The target was Peptidase M15A C-terminal domain-containing protein.

Target sequence: MKLSKPQQYPKIKSRTHRWAWRSFTPSEMACPHCGEIYDWPEFMTRLQAARDRNGNPFVINSAHRCGLHNARVGGAPLSQHLKLAVDISLKGHDRHILYQNCKEAGFTGFGFYTSFLHVDLGRRRHWFGNQKAKQLWQIY

Starting minibinder sequence: MSKEKIEEMADVVSKEFGKPAAQSENEDGAALIEVIDDNDAIESIFVKPNGKVYRYQADFSDFSDKEILEVIKKLEESDDELAKKLRKILQ

This is the structural model for those sequences.
Amino acid sequence: MKLSKPQQYPKIKSRTHRWAWRSFTPSEMACPHCGEIYDWPEFMTRLQAARDRNGNPFVINSAHRCGLHNARVGGAPLSQHLKLAVDISLKGHDRHILYQNCKEAGFTGFGFYTSFLHVDLGRRRHWFGNQKAKQLWQIY
Amino acid sequence: MSKEKIEEMADVVSKEFGKPAAQSENEDGAALIEVIDDNDAIESIFVKPNGKVYRYQADFSDFSDKEILEVIKKLEESDDELAKKLRKILQ
């Protein structure tokens, strides 16, 4: 059985947009390979809310990946990054406060890594990037 | 199914594949354990409360619980060594 779902939101160029989220730029949310943006306002609204609750700036290590970039960096064929997900650097943050602010903002998928937190709007689920991450996070 | 059992299942799966294993619960009480490769699932393992185990090479992060249950209905039960280990956690 082939498991694929249609894309829910348009992809646009980074220079053509209606950008309403003051703490983020189109370019940091765009695919670094091609400048493509996955235009998903609900995601960005939740990301802005998480940032506002947190108070500290987010450094976005990865956001949208176009198909070519996703393949180049070793991402899976159905990665949430092919739509929109963010990997937020832990530098400068209390990891538990960052997680709680993202959870309260309505993110549902969480990857706990040693140097970043992955958040997305997929199924409610979580994982640890490795055993070191599991020990450092000490949640669940 | 208890959160502790689901976590134990994720640990078993993670060790089996040498990769992170995502954990969640479906609305019918089944555990869904997903083998993660660079933030995405490459295999999904369902463990029903009755001990039946199903394995499928797909990412379900965009699927509803109802859609997942429809997929499970079409799968054959797994009874390999991993399935036996996971079933043992329920005992």

All structures and binding outcomes here were computed, and only experiments could confirm them.

## Design 1: positions 32 and 60

L32->F + F60->Y ranked lower than the starting design. The binder's strand residue L32 had packed against target R123, and its loop residue F60 against target L3. With both side chains enlarged, the complex could not be modelled reliably, so neither mutation could be singled out.

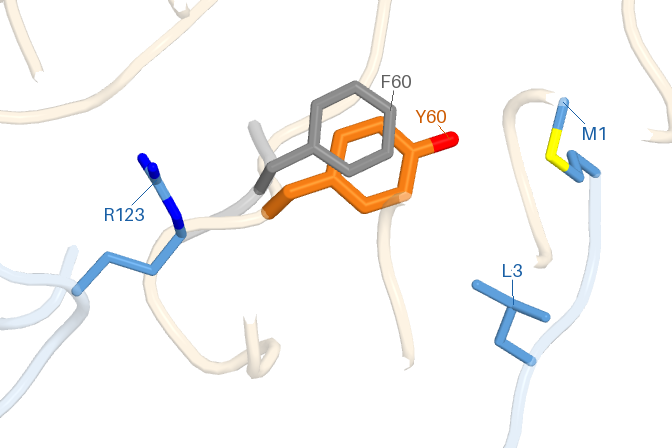
F60->Y is shown with target M1, L3 and R123, with the old side chain gray, the new one orange and target residues blue. These views use one predicted model apiece and draw its polar contacts as dashes; the text follows the consensus of the predictions, so the two can differ.

## Design 2: position 62

D62->R ranked about level with the starting design and was not kept. This binder loop aspartate had formed a salt bridge with target K83 and hydrogen bonds with K5 and Q80. Arginine brought a like charge near K83, but also packed against it and L78 and hydrogen-bonded to the S79 backbone, possibly offsetting the losses.

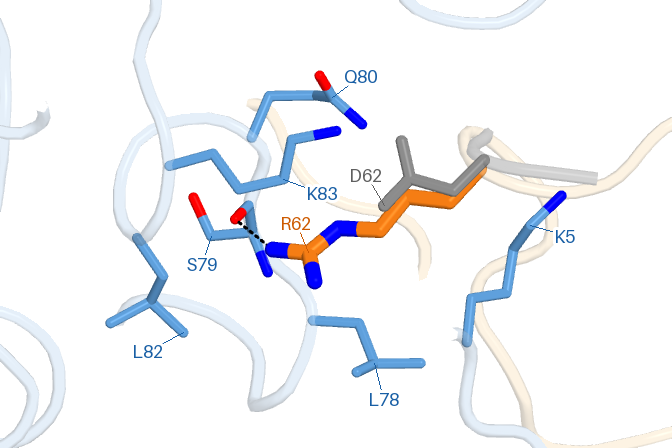
D62->R is shown with target K5, L78, S79, Q80 and K83.

## Design 3: positions 40 and 58

D40->S + A58->S outperformed the starting design in silico and became the best design so far. In the binder's third strand, D40 had hydrogen-bonded to target A76, S79 and Q80. The smaller serine bonded to the L78 backbone instead and still packed on S79, while binder D38 gained a bond to the A76 backbone. Loop position 58 only grazed target L3 before and after, suggesting, without proving, that position 40 mattered more.

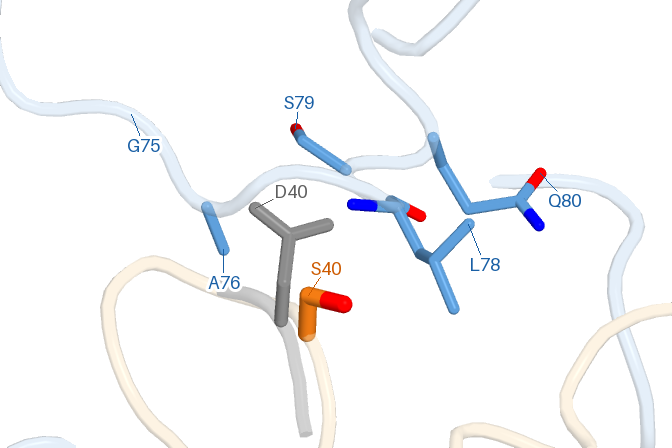
D40->S is shown with target A76, L78, S79 and Q80.

## Design 4: position 34

E34->Q was predicted to bind worse than the best design so far. In that design, the binder's strand residue E34 made only marginal contact with target R123 and R125; glutamine just brushed R125, and binder L32 gained packing on R123. These shifts explained little, but a negative charge may have helped near the arginines even without close pairing.

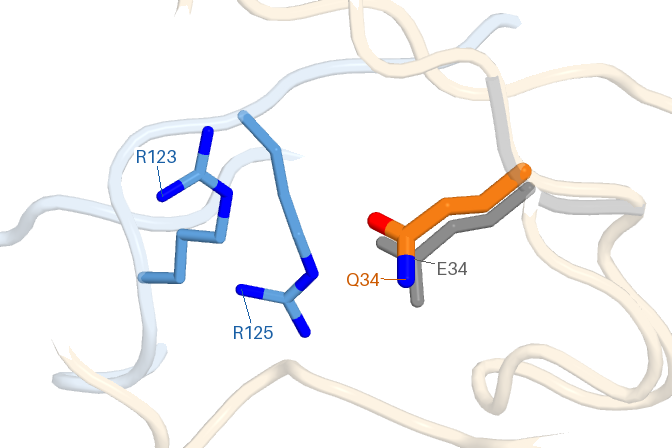
E34->Q is shown with target R123 and R125.

## Design 5: positions 39 and 40

With N39->H + S40->D, the modelled interface deteriorated. The binder's loop residue N39 had hydrogen-bonded to target Y113 and H118 and packed on H118 and W127; histidine lay against H81 and F116 instead. Aspartate recovered bonds to target S79 and Q80, but binder D38 lost its bond to A76. Either mutation could have been responsible.

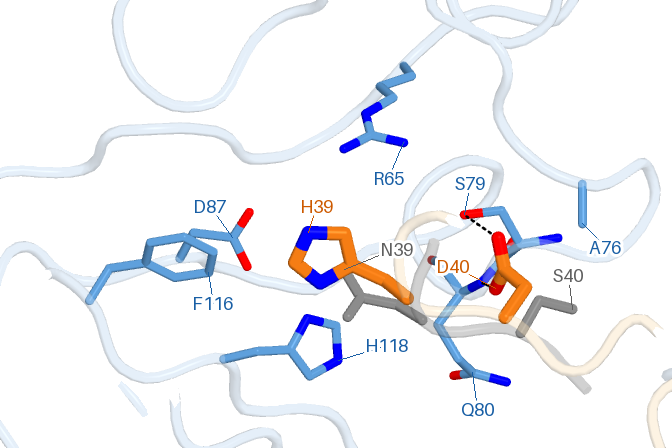
N39->H + S40->D is shown with target A76, S79, Q80, F116 and H118.

## Design 6: position 11

D11->L underperformed the best design so far in silico. In the binder's first helix, D11 had formed a salt bridge with target K134, which leucine scarcely reached. Losing the charge pair probably outweighed new contacts from binder N39 to target H81 and from binder S40 to target A76.

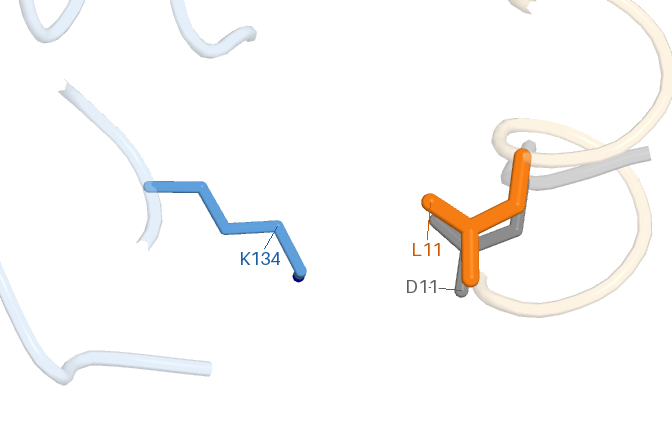
D11->L is shown with target K134.

## Design 7: position 39

N39->G left the ranking essentially unchanged and was not adopted. Glycine gave up the hydrogen bonds to target Y113 and H118 and kept only faint contact with them, R125 and W127. The asparagine's bonds apparently brought little net benefit, perhaps because polar groups must shed water to form them.

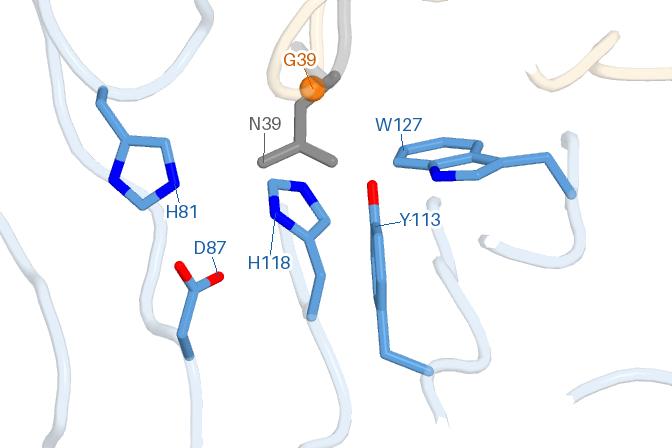
N39->G is shown with target Y113, H118 and W127.

## Design 8: position 20

P20->V ranked far below the best design so far. The binder's loop proline had rested against target G129, and the valine variant had no dependable binding arrangement. Proline restricts the backbone, so it may have held this loop in a shape that valine could not maintain.

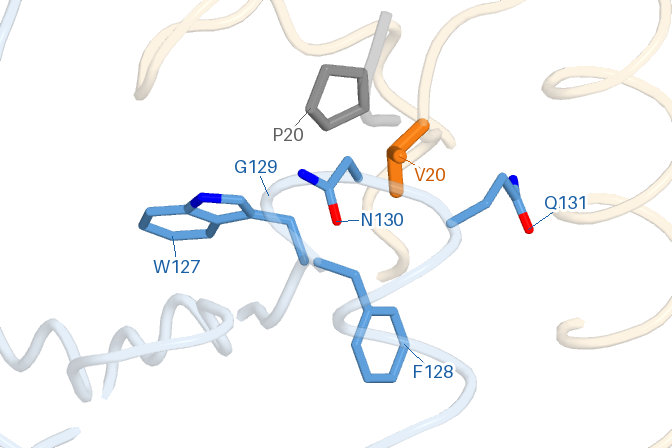
P20->V is shown with target W127, F128 and G129.

## Design 9: positions 59 and 68

D59->R + I68->M was predicted to bind much worse. Binder loop position 59 still packed on target L78 and added a hydrogen bond to its backbone, while helix position 68 stayed against target R123, now joined by binder L32. The contacts did not explain the drop, though extra positive charge may have been unwelcome on a surface rich in arginine and lysine.

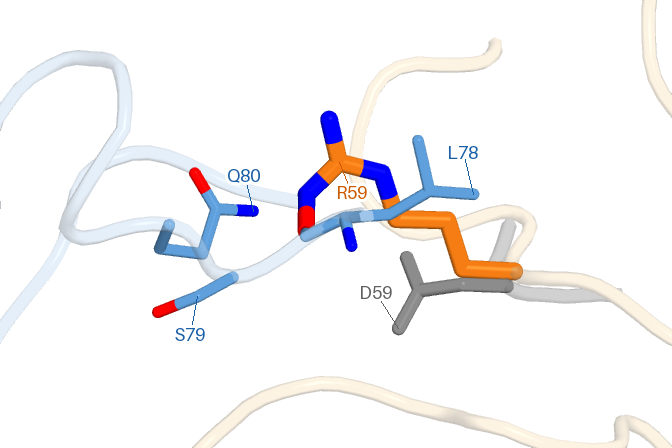
D59->R is shown with target L78, S79 and Q80.

## Design 10: positions 3 and 23

K3->A + Q23->F ranked far worse, and its placement on the target was uncertain. The binder's helix residue K3 had made no lasting target contact, whereas its strand residue Q23 had packed on target H126 and hydrogen-bonded to it, including backbone to backbone. Disturbing that strand pairing seemed the likelier cause, although Q23->F was not tested alone.

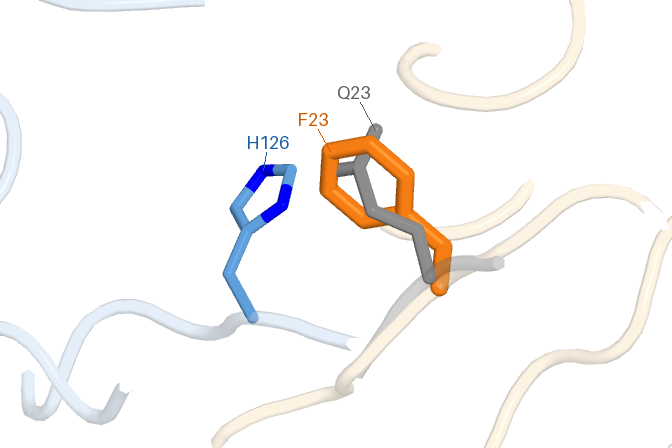
Q23->F is shown with target H126.

## Design 11: position 40

S40->G improved the modelled interface and was carried forward as the best design so far. Glycine gave up serine's bond to the target L78 backbone and only skimmed A76 and S79. However, binder D37 now paired backbone to backbone with target A76, replacing the bond from D38, and binder N39 gained packing and a hydrogen bond with target H81. Removing the side chain may have let its neighbours settle against the target.

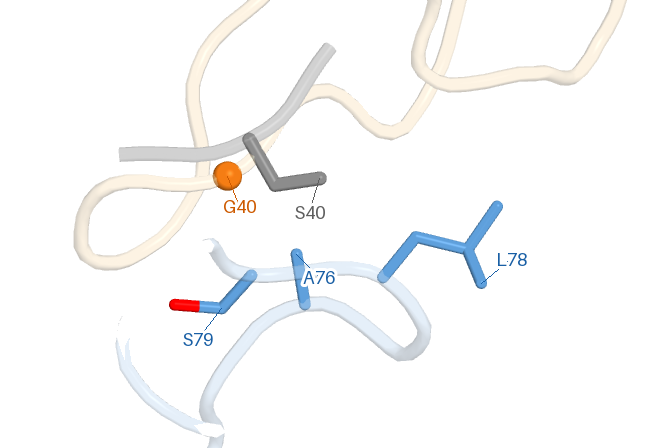
S40->G is shown with target A76, L78 and S79.

## Design 12: positions 24 and 37

S24->W + D37->S underperformed by a wide margin in silico. In the binder's strands, S24 had hydrogen-bonded to target R123 and packed on R125, while D37 had paired with the target A76 backbone. No trustworthy complex emerged. Tryptophan may have been too bulky beside the arginines, but its effect could not be separated from that of D37->S.

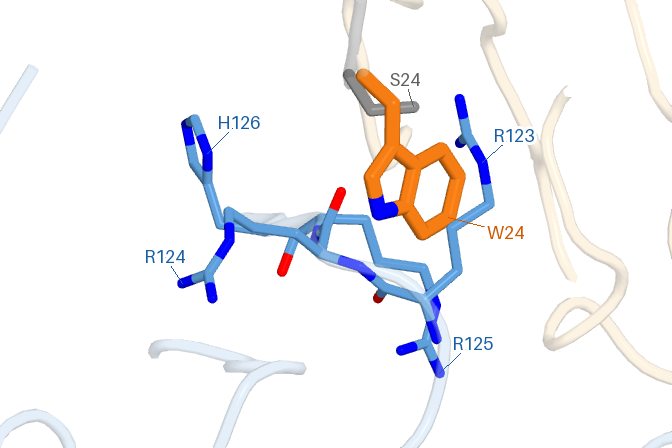
S24->W is shown with target R123, R124, R125 and H126, with the variant overlaid on the earlier design's pose.

## Design 13: positions 39 and 57

N39->P + Q57->E ranked higher, and both mutations entered the best design so far. Proline dropped the hydrogen bonds to target H81 and Y113 but kept packing on H81, H118 and W127. Binder D38 gained a backbone hydrogen bond to target S79, while binder N26 lost its bond to target R123. Loop position 57 had no persistent target contact either way. A rigid ring against aromatic side chains could have helped, as could the added negative charge.

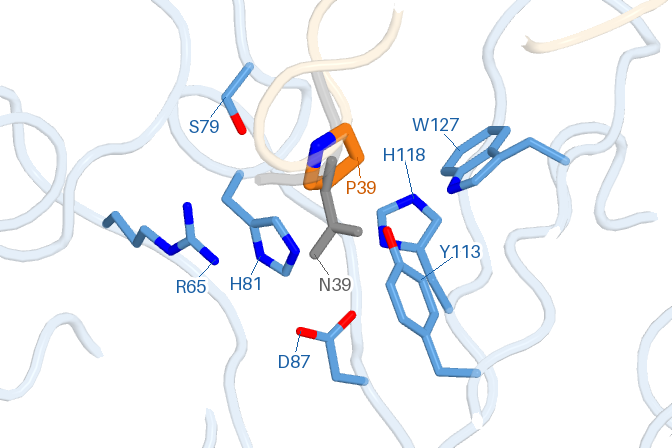
N39->P is shown with target H81, Y113, H118 and W127.

## Design 14: positions 63 and 67

F63->M + E67->L ranked worse than the best design so far. The binder's loop residue F63 had packed on target L3, and its helix residue E67 had formed a salt bridge with target K5. Methionine hardly reached L3, and leucine made no sustained contact. Either loss could have contributed, despite new packing of binder S61 on target R125.

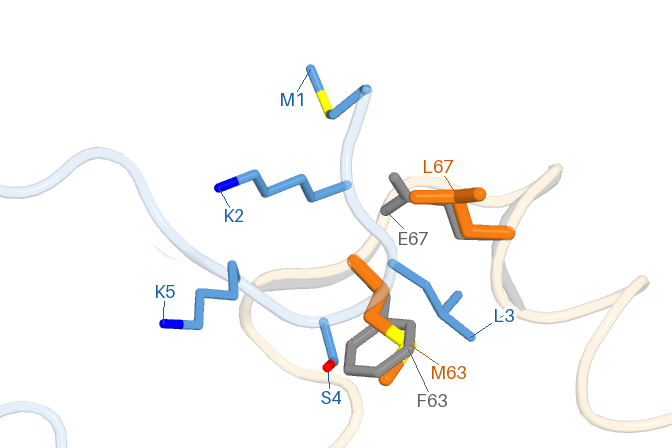
F63->M + E67->L is shown with target L3, S4 and K5.

## Design 15: position 61

S61->Q made the modelled interface deteriorate sharply. The binder's loop serine had hydrogen-bonded to target Q80 and paired with the R123 backbone. Glutamine kept that pairing, bonded to R125 and the L78 backbone, and packed on Q80 and R125, but lost the Q80 bond. Despite its added contacts, the longer side chain may have fitted poorly where serine's short hydroxyl reached Q80.

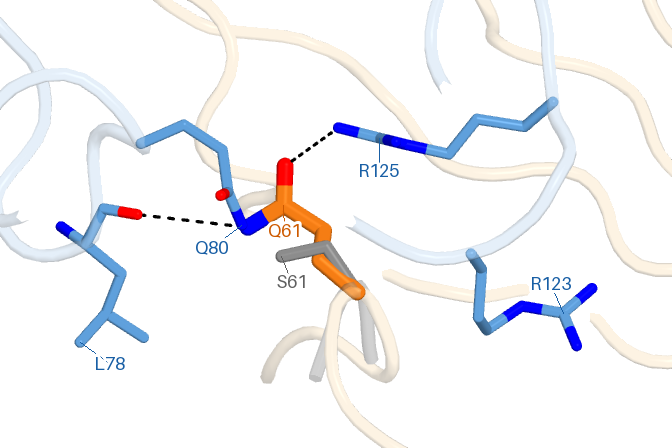
S61->Q is shown with target L78, Q80, R123 and R125.

## Design 16: position 60

F60->L made no appreciable difference in silico and was not retained. By this stage binder F60 only grazed target R123, as did leucine, so the aromatic ring appeared dispensable. New contacts from binder N26 to target R123 and from binder S61 to target R125 brought no evident gain.

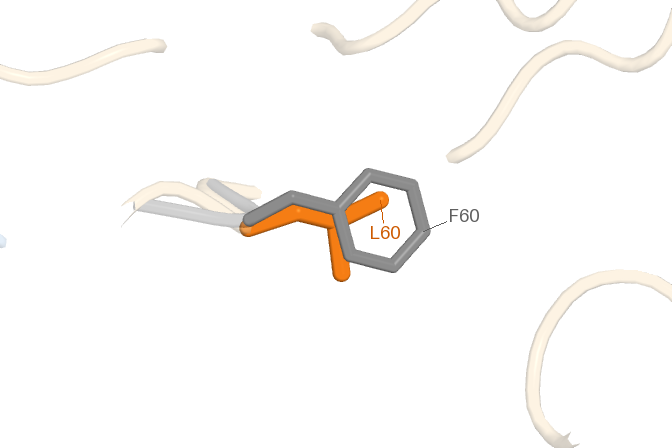
F60->L is shown with no target residue near enough to be drawn.

## Design 17: positions 37 and 62

D37->Y + D62->W was predicted to bind far worse. Binder Y37 preserved the backbone pairing with target A76 and added packing there. Binder W62 spread across target P6, W40, Q80, K83, L121 and G122, sacrificing the Q80 hydrogen bond and K83 salt bridge. Since arginine had been tolerated at 62, that lost bridge alone was an unlikely explanation; aromatic bulk or the removal of both acids may have mattered.

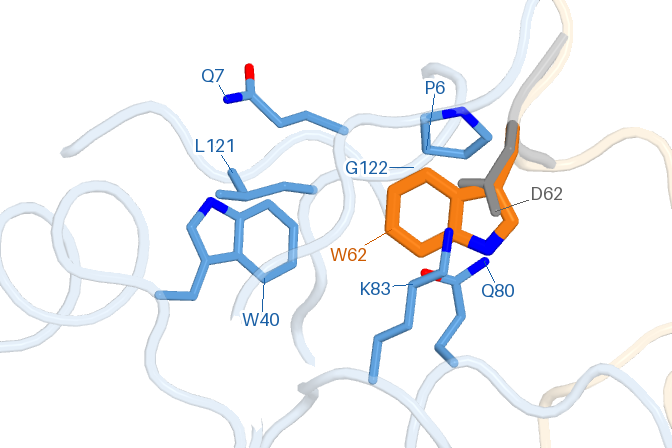
D62->W is shown with target P6, W40, Q80, K83, L121 and G122.

## Design 18: position 40

G40->D ranked much lower than the best design so far. Where glycine had made little contact, aspartate packed on target A76 and S79 and hydrogen-bonded to S79. Meanwhile the binder lost D37's backbone pairing with target A76, D38's salt bridge with target R65 and P20's packing on target W127. This single mutation supported the idea that a side chain here displaced more useful contacts.

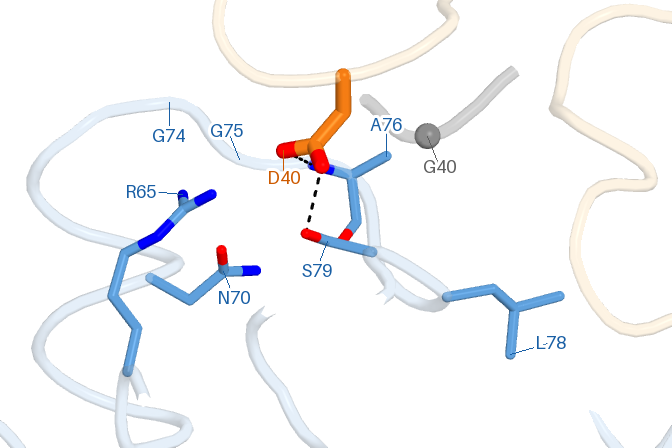
G40->D is shown with target R65, A76, L78 and S79.

## Design 19: positions 22 and 63

A22->Y + F63->M fell far down the ranking and gave no reliable bound structure. The binder's strand residue A22 had packed on target W127, and F63 on target L3. Design 14 had still yielded a modelled interface with F63->M, which cast suspicion on tyrosine crowding W127, though A22->Y was never tried alone.

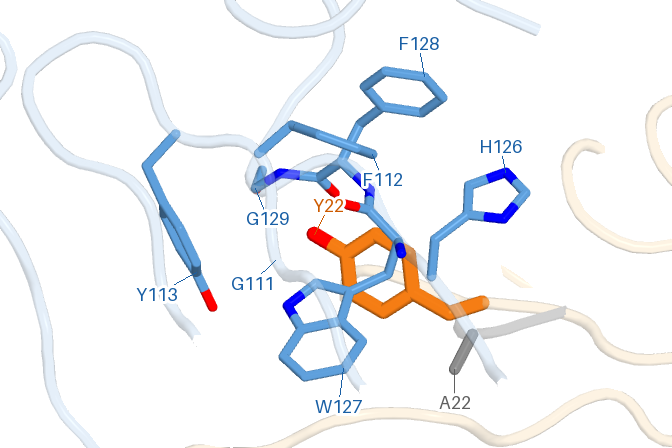
A22->Y is shown with target Y113, H126, W127 and F128, with the variant overlaid on the earlier design's pose.

## The resulting binder

Design 13 was the best overall, carrying N39->P + D40->G + Q57->E + A58->S. It ranked far higher than the starting design, and its interface was predicted with confidence.

Final sequence: MSKEKIEEMADVVSKEFGKPAAQSENEDGAALIEVIDDPGAIESIFVKPNGKVYRYESDFSDFSDKEILEVIKKLEESDDELAKKLRKILQ

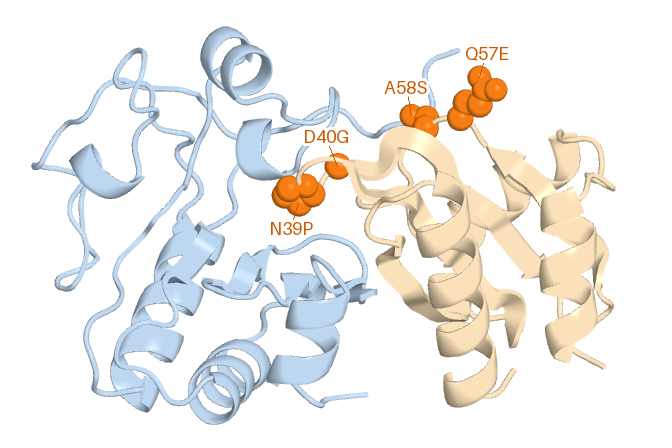
The whole final complex is shown with the target pale blue, the binder pale orange and side chains that differ from the start as orange spheres.

## What the predictions favored

Along the target's R123 to G129 stretch, the predictions favored keeping binder P20 against W127 and G129, a small A22 against W127, Q23 paired with H126, and a small polar S24 beside R123 and R125. Binder L32, I36 and I68 supplied further packing. Designs with aromatics at 22, 23 or 24 fared very poorly, though each carried a second mutation.

Near target A76 to H81, they favored glycine at binder position 40, which appeared to leave room for D37 and D38 to engage the target. Proline at 39 suited target H81, H118 and W127, with its credit shared with Q57->E. Position 61 did much better with serine than with glutamine.

Acidic binder residues complemented the target's positive charges: E7 and D11 met K134, D38 met R65, D62 met K83, D65 met R123 and E67 met K5. Single mutations supported keeping D11 and the nearby acid E34, whereas position 62 tolerated arginine. Binder F63 and V71 provided hydrophobic packing on target L3.

Overall, the predictions argued against neutralizing D11 or E34, replacing P20, and enlarging positions 40 or 61, even when a larger side chain made more contacts of its own.